User: Here is the target, a MoaD/ThiS family protein from Thermofilum: MRLLEVTVKYISLFRDITARREEVVELPEGARLQDLVNLLSERYSGLKEYLERGDFVALVNGKVAELEEELLGNSEVVLMPPISGG

And the starting antibody Fv: VH: EVQLVESGGGLVQPGGSLRLSCAASGFKLVTHVMHWVRQAPGKGLEWVAATFVLLNLETYADSVKGRFTISADTSKNTAYLQMNSLRAEDTAVYYCARRSDDGPYGFGYWGQGTLVTVSS VL: DIQMTQSPSSLSASVGDRVTITCRASQSNTKSIAWYQQKPGKAPKLLIYSTSKLASGVPSRFSGSRSGTDFTLTISSLQPEDFATYYCQQSSDSTTFGQGTKVEIK

Predicted complex (target, then binder):
Amino acid sequence: MRLLEVTVKYISLFRDITARREEVVELPEGARLQDLVNLLSERYSGLKEYLERGDFVALVNGKVAELEEELLGNSEVVLMPPISGG
Amino acid sequence: EVQLVESGGGLVQPGGSLRLSCAASGFKLVTHVMHWVRQAPGKGLEWVAATFVLLNLETYADSVKGRFTISADTSKNTAYLQMNSLRAEDTAVYYCARRSDDGPYGFGYWGQGTLVTVSS
Amino acid sequence: DIQMTQSPSSLSASVGDRVTITCRASQSNTKSIAWYQQKPGKAPKLLIYSTSKLASGVPSRFSGSRSGTDFTLTISSLQPEDFATYYCQQSSDSTTFGQGTKVEIK
């Protein structure tokens, strides 16, 4: 089994909840965005309700991504709440 | 304040078994890949095994496949390495390790190691 | 698996010397590596990740570079606390370490 790494960046409320601007997450080759979301829900209890309800937007390498998207090594994943501005 | 503490090393005869523990603190073990790396006395480092508990995946070096089993108890935040059919060449200090948060391609966190001696 | 061949196996140097350690990867598809320092009786300590990036708290006298399949760790001016064994490590297809380089006081 090969492992890959992705960089996760947290925006707005999610940065406050995780107390991080970013971190590197190790995943098995073939992992999908859903696998990352599940991992982060377990890692950060404050994120769990948002992520499980789908109350977030994910960008993979700058593009909005679906949960089924396969993540590649050195991908950048940006997570943010769906509401932006007033 | 990530910390890893190994335990369970000792003297065992060839063909014997031992279970090593890696107690983690400062992070949730279930959401990280946990690695075991060993170092024979006076020798270099050898990667042994890894577990990805959340995804129920395990991987092993060829030298230990079929003899070692890696597992975890998430309620205790502890990883285990069950070593069976031990051989003299398994004599080593065993470390558990975790990737650095700062960037790719490096283990930033290591335990202090636990010595396993396989000898008649 | 990608093998990492480290050279030299050992070297003797004085405080203030420039020290260079090389790891050669067996395959050109090696993406990046890490370097570790280990003192007797202690766990390895990460010095360099991603070939050339300093880990947190590591002095700037340490640097890493690459030329083809040759990866290099350089200590620009050796200090007393730098006498140790150094290992390289790749994770491009699995995890393998170089055999180590012992840096001793002359």

Where do they meet?

Reply: The site spans target strands around E5 and E26, a helix bearing L39, E42 and R43, and nearby loops. The heavy chain makes most of the contact. Numbering runs sequentially along each chain. All structures and verdicts here come from computation, not measurement. Each design is compared with the parent, the best design so far.

User: What does heavy H35I + light D93E do?

Reply: It ranks worse. Isoleucine cannot make heavy H35's hydrogen bond to target E26, a plausible cost, while light D93 only grazes target R2. The model cannot place this design reliably, so its new contacts are unknown.

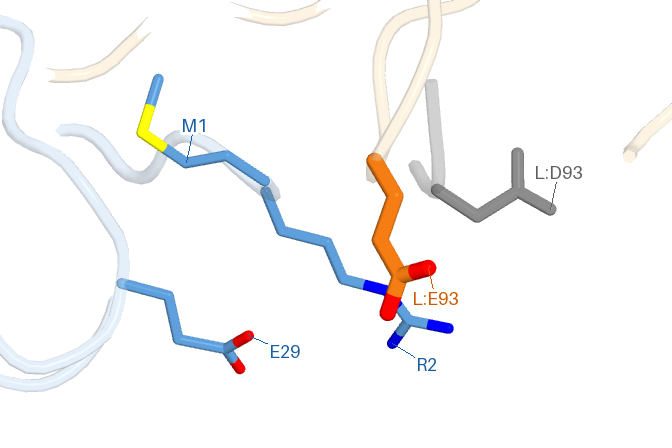
Light D93E laid onto the parent's pose near target M1, R2 and E29, with the old side chain gray, the new orange and the target blue. These views use one predicted model apiece and draw its polar contacts as dashes; only those that persist from model to model count as bonds in the text.

User: And heavy T31W + L57M?

Reply: This comes out behind in the prediction, with no dependable pose. Heavy T31 nestles against target L39, E42 and R43 and hydrogen-bonds to R43, so tryptophan may be too bulky. Methionine could also disturb heavy L57's fit against target M1 and P28.

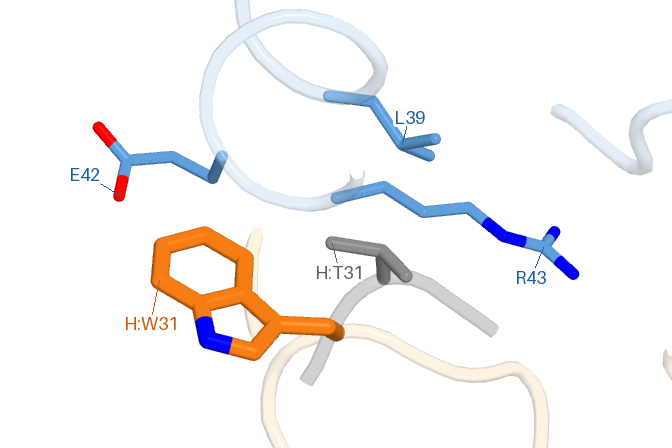
Heavy T31W beside target L39, E42 and R43.

User: What about heavy T31D + H35K?

Reply: The pair is predicted to be harmful. Aspartate might seem to suit target R43, and lysine target E26, but both replace existing hydrogen-bond partners, and partly burying a charge is costly. The placement is too uncertain to check this.

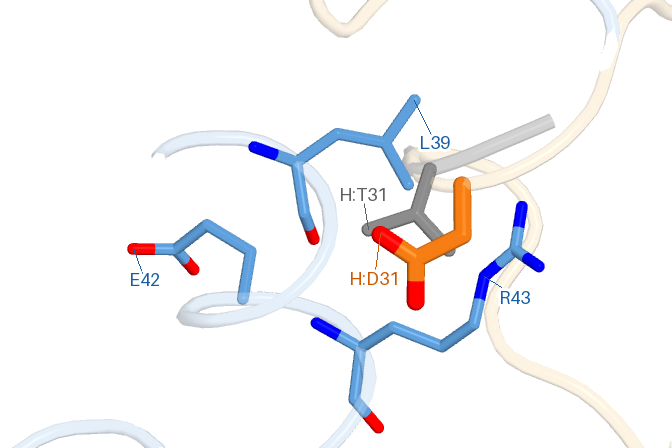
Heavy T31D on the parent's pose, near target L39, E42 and R43.

User: Heavy L54E + L57I?

Reply: By the model, it is less likely to bind, and its position is unclear. Heavy L54 rests on target L39, so glutamate puts charge against a hydrophobic partner and near acidic residues. Isoleucine's different branching may contribute too.

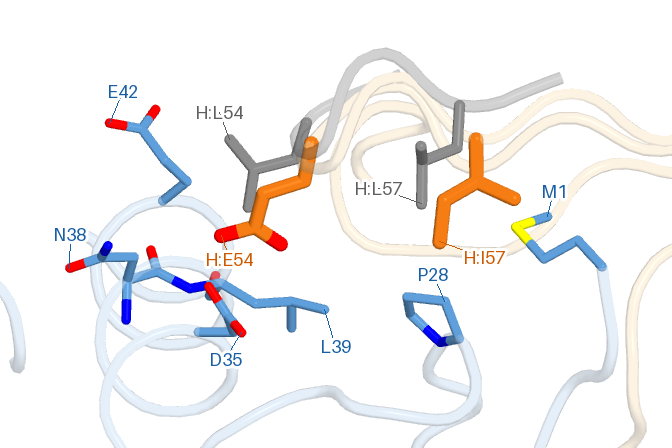
Heavy L54E and L57I on the parent's pose, near target M1, P28, D35, L39 and E42.

User: How does heavy T31S + L54K fare?

Reply: It ranks worse, without a trustworthy pose. Serine keeps threonine's hydroxyl but loses its methyl, while lysine replaces a leucine touching target L39. Both could weaken hydrophobic contact with the helix.

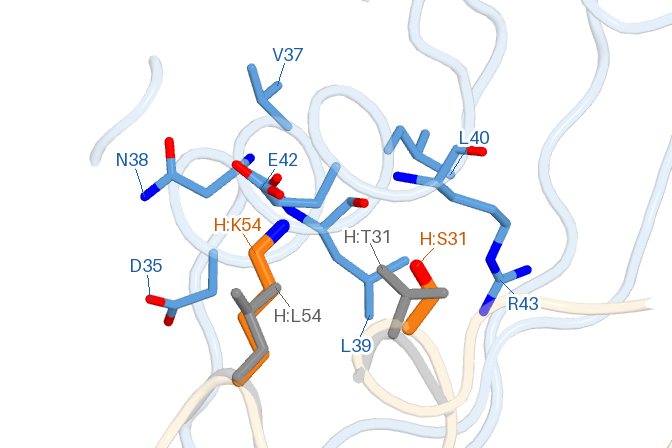
Heavy T31S and L54K on the parent's pose, near target D35, L39, E42 and R43.

User: And heavy T31V + Y105H?

Reply: The prediction puts it behind and leaves the complex unresolved. Valine has threonine's shape but no hydroxyl to offer target R43. Heavy Y105 only brushes target E5 and N74, so I suspect position 31 more.

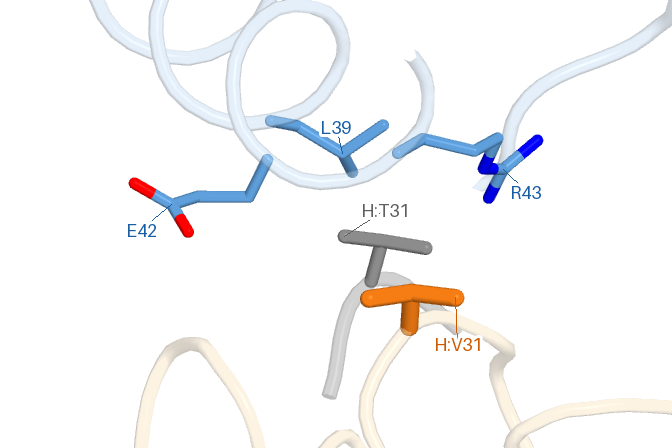
Heavy T31V beside target L39, E42 and R43.

User: What happens with heavy T59F + R99Y?

Reply: It is predicted to be harmful, and no clear pose emerges. Tyrosine cannot reproduce heavy R99's salt bridges to target E5 and E26. Phenylalanine also adds bulk where heavy T59 touches target M1.

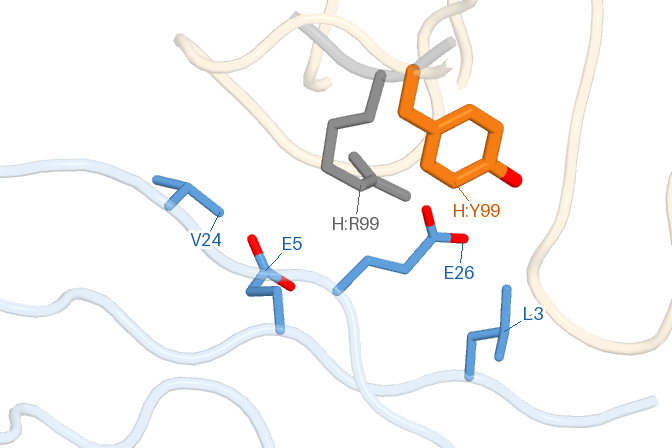
Heavy R99Y near target L3, E5, V24 and E26.

User: Heavy V33L + L57Q?

Reply: This ranks worse. Heavy V33 lies against target E26, where leucine may crowd, and glutamine makes the contact with target M1 and P28 more polar. With the docking uncertain, both remain guesses.

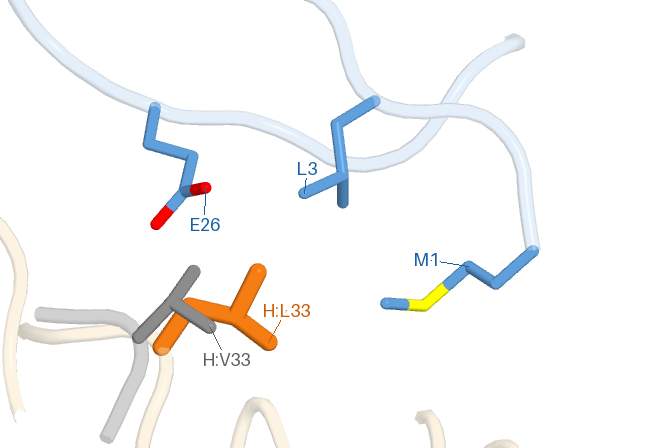
Heavy V33L near target M1, L3 and E26.

User: What about heavy L57D + Y105R?

Reply: Together they are predicted to be harmless, ranking about level. Arginine turns a glancing contact into a salt bridge with target E5 and a hydrogen bond to N74. Aspartate keeps target P28 but loses M1, and heavy T31 loses a hydrogen bond to target R43. Gains and losses may cancel.

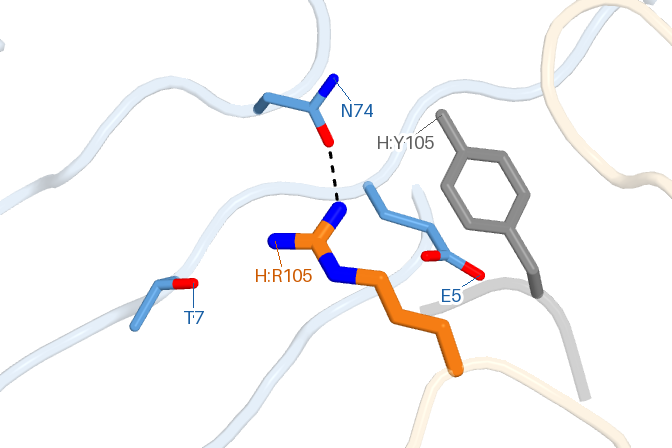
Heavy Y105R near target E5, T7 and N74.

User: And heavy T31I + L54N?

Reply: The model finds it less likely to bind and cannot settle on a pose. Isoleucine removes the hydroxyl beside target R43, and asparagine offers target L39 less hydrophobic surface than leucine does.

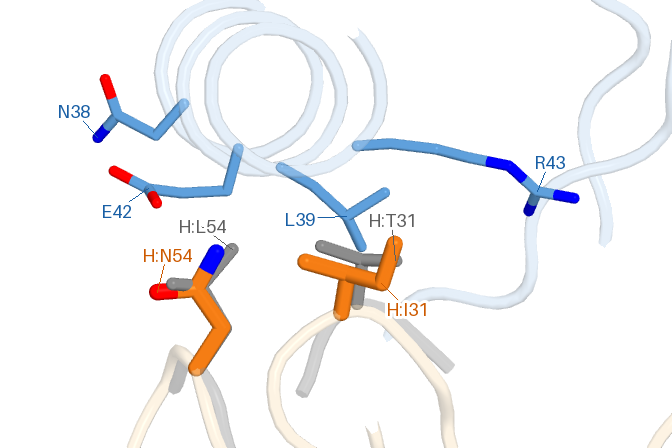
Heavy T31I and L54N near target N38, L39, E42 and R43.

User: Heavy T31M + R99Y?

Reply: It comes out behind in the prediction, with no reliable placement. It removes both the hydroxyl near target R43 and the charge facing target E5 and E26. Either loss could explain the result.

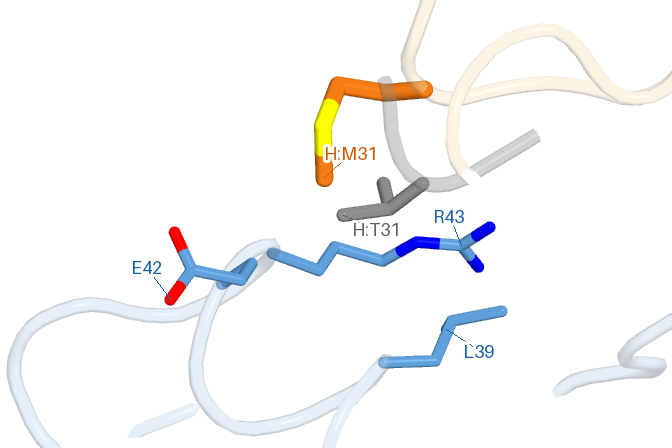
Heavy T31M beside target L39, E42 and R43.

User: How about heavy H32Y + light S32E?

Reply: This ranks better and becomes the parent. Tyrosine lies against target R43 as histidine does, perhaps offering a broader ring, while light position 32 makes no lasting contact either way. Elsewhere, heavy R99 gains a hydrogen bond to the target's V24 backbone, and light D93 a salt bridge to target R2. Neither mutation can be credited alone.

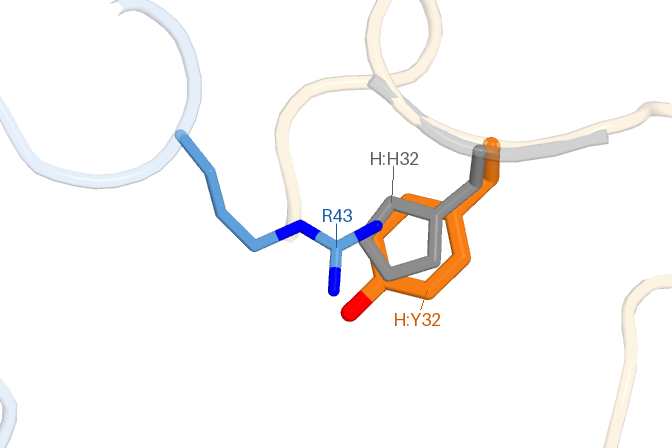
Heavy H32Y beside target R43.

User: What does heavy F52L + light S94Y do?

Reply: It comes out far ahead in the prediction and is carried forward. Phenylalanine touches target M1, P28 and L39, whereas leucine keeps only L39. Tyrosine just reaches target M1, where serine has no stable contact. Heavy K28, L55 and L57 gain contact with target R43, D35 and L3, respectively, while heavy T59 and P104 lose some. The smaller side chain may let its loop settle, but the contacts do not explain so large a gain.

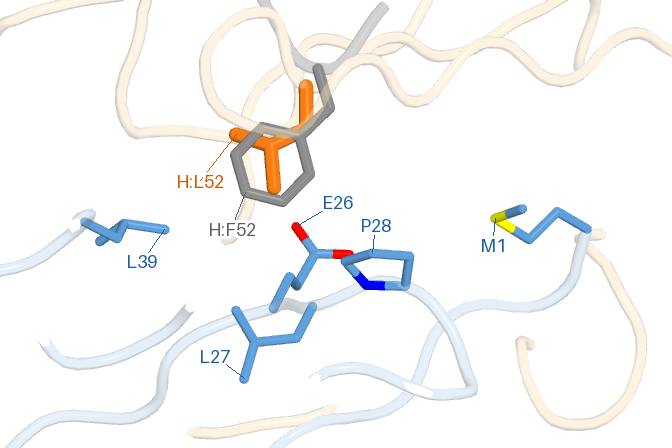
Heavy F52L near target M1, E26, L27, P28 and L39.

User: And heavy V33L + Y105R?

Reply: It ranks worse. Arginine forms a salt bridge with target E5 and hydrogen bonds involving L3 and E26. However, leucine keeps only target L3 of valine's partners L3 and E26, and heavy H35 loses its hydrogen bond to E26. Both V33L designs fall behind, suggesting crowding there.

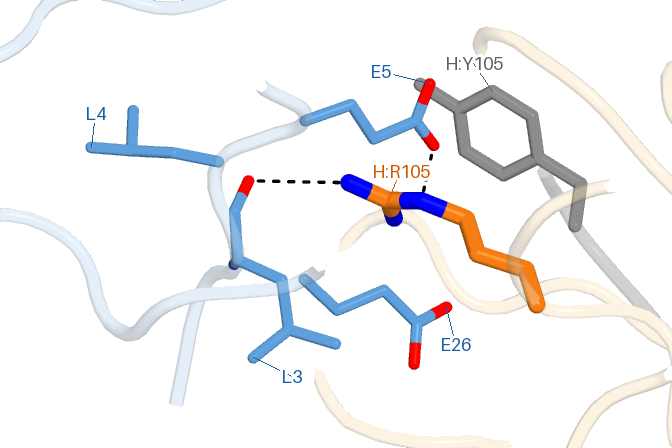
Heavy Y105R near target L3, L4, E5 and E26, with the parent laid onto the new pose.

User: Heavy V30R + E58T?

Reply: The ranking is essentially unchanged, so the parent stays. Arginine makes a salt bridge with target E42, which valine only skims, and heavy position 58 stays clear of the target. Water may compete with a charge pair at this edge.

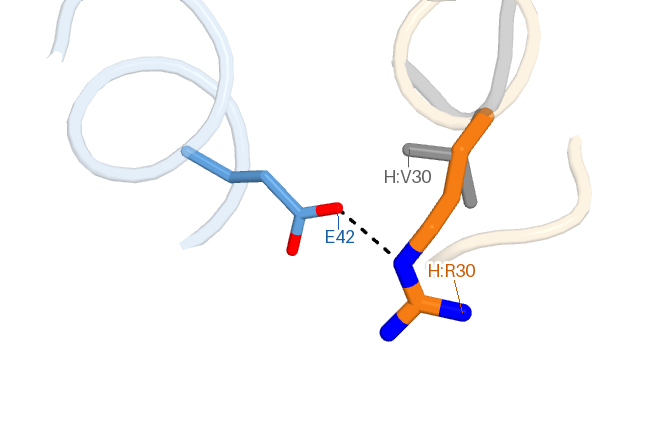
Heavy V30R beside target E42.

User: What about heavy V33A + R99K?

Reply: The pair is predicted to be helpful and makes the new parent. Alanine retains valine's contacts with target L3 and E26. Lysine forms salt bridges with both target E5 and E26, whereas the parent's arginine bridges only to E5. Two slimmer side chains may fit better together, although heavy D101 now sits near the like-charged target E23.

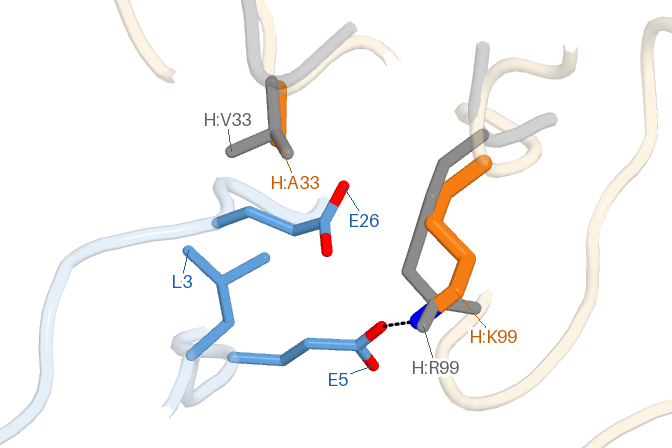
Heavy V33A and R99K near target L3, E5 and E26.

User: And heavy L55F + D101S?

Reply: It ranks better, and both mutations are kept. Phenylalanine extends leucine's contact with target P28 and D35 to L27 and L39, while heavy L52 shifts from L39 to L3 and L27. Serine gives up a salt bridge to target R20, but removes the charge near E23 and gains a backbone-to-backbone hydrogen bond with V24. Fuller hydrophobic coverage and less repulsion could both contribute.

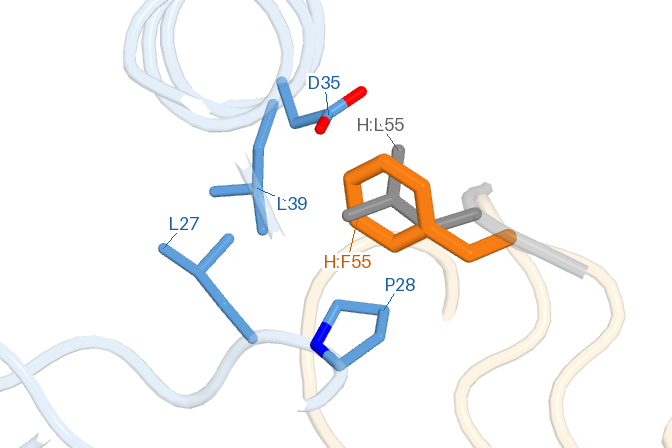
Heavy L55F near target L27, P28, D35 and L39.

User: Which design is best overall?

Reply: That one, carrying heavy H32Y + V33A + F52L + L55F + R99K + D101S and light S32E + S94Y. It ranks far above the start, with a confidently predicted interface.

Its sequence is: VH: EVQLVESGGGLVQPGGSLRLSCAASGFKLVTYAMHWVRQAPGKGLEWVAATLVLFNLETYADSVKGRFTISADTSKNTAYLQMNSLRAEDTAVYYCARKSSDGPYGFGYWGQGTLVTVSS VL: DIQMTQSPSSLSASVGDRVTITCRASQSNTKEIAWYQQKPGKAPKLLIYSTSKLASGVPSRFSGSRSGTDFTLTISSLQPEDFATYYCQQSSDYTTFGQGTKVEIK

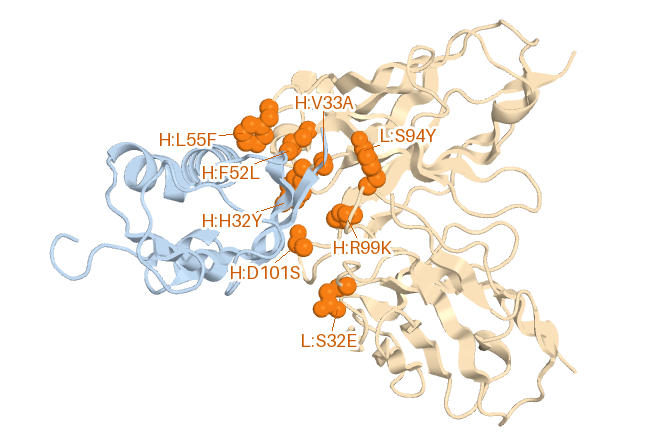
The final complex, with the target pale blue, the binder pale orange and side chains that differ from the start as orange spheres.

User: So what does this target want from a binder?

Reply: The predictions favor hydrophobic coverage of target L3, L27, P28 and L39, supplied by heavy L52, L54, F55 and L57. For target E5 and E26, they favor a positive heavy K99, a hydrogen-bonding H35 and a small A33. Along the helix, they favor the compact, hydroxyl-bearing heavy T31, with aromatic Y32 against target R43. Neutral heavy S101 suits the strand near target E23, while heavy D102 and light D93 pair with target R20 and R2.

They disfavor replacing heavy T31 or H35, polar or charged residues at heavy 54, leucine at heavy 33 and tyrosine at heavy 99. Designs adding salt bridges through arginine at heavy 30 or 105 show no net gain. Because every mutation comes paired with another, these single-position preferences remain inferences.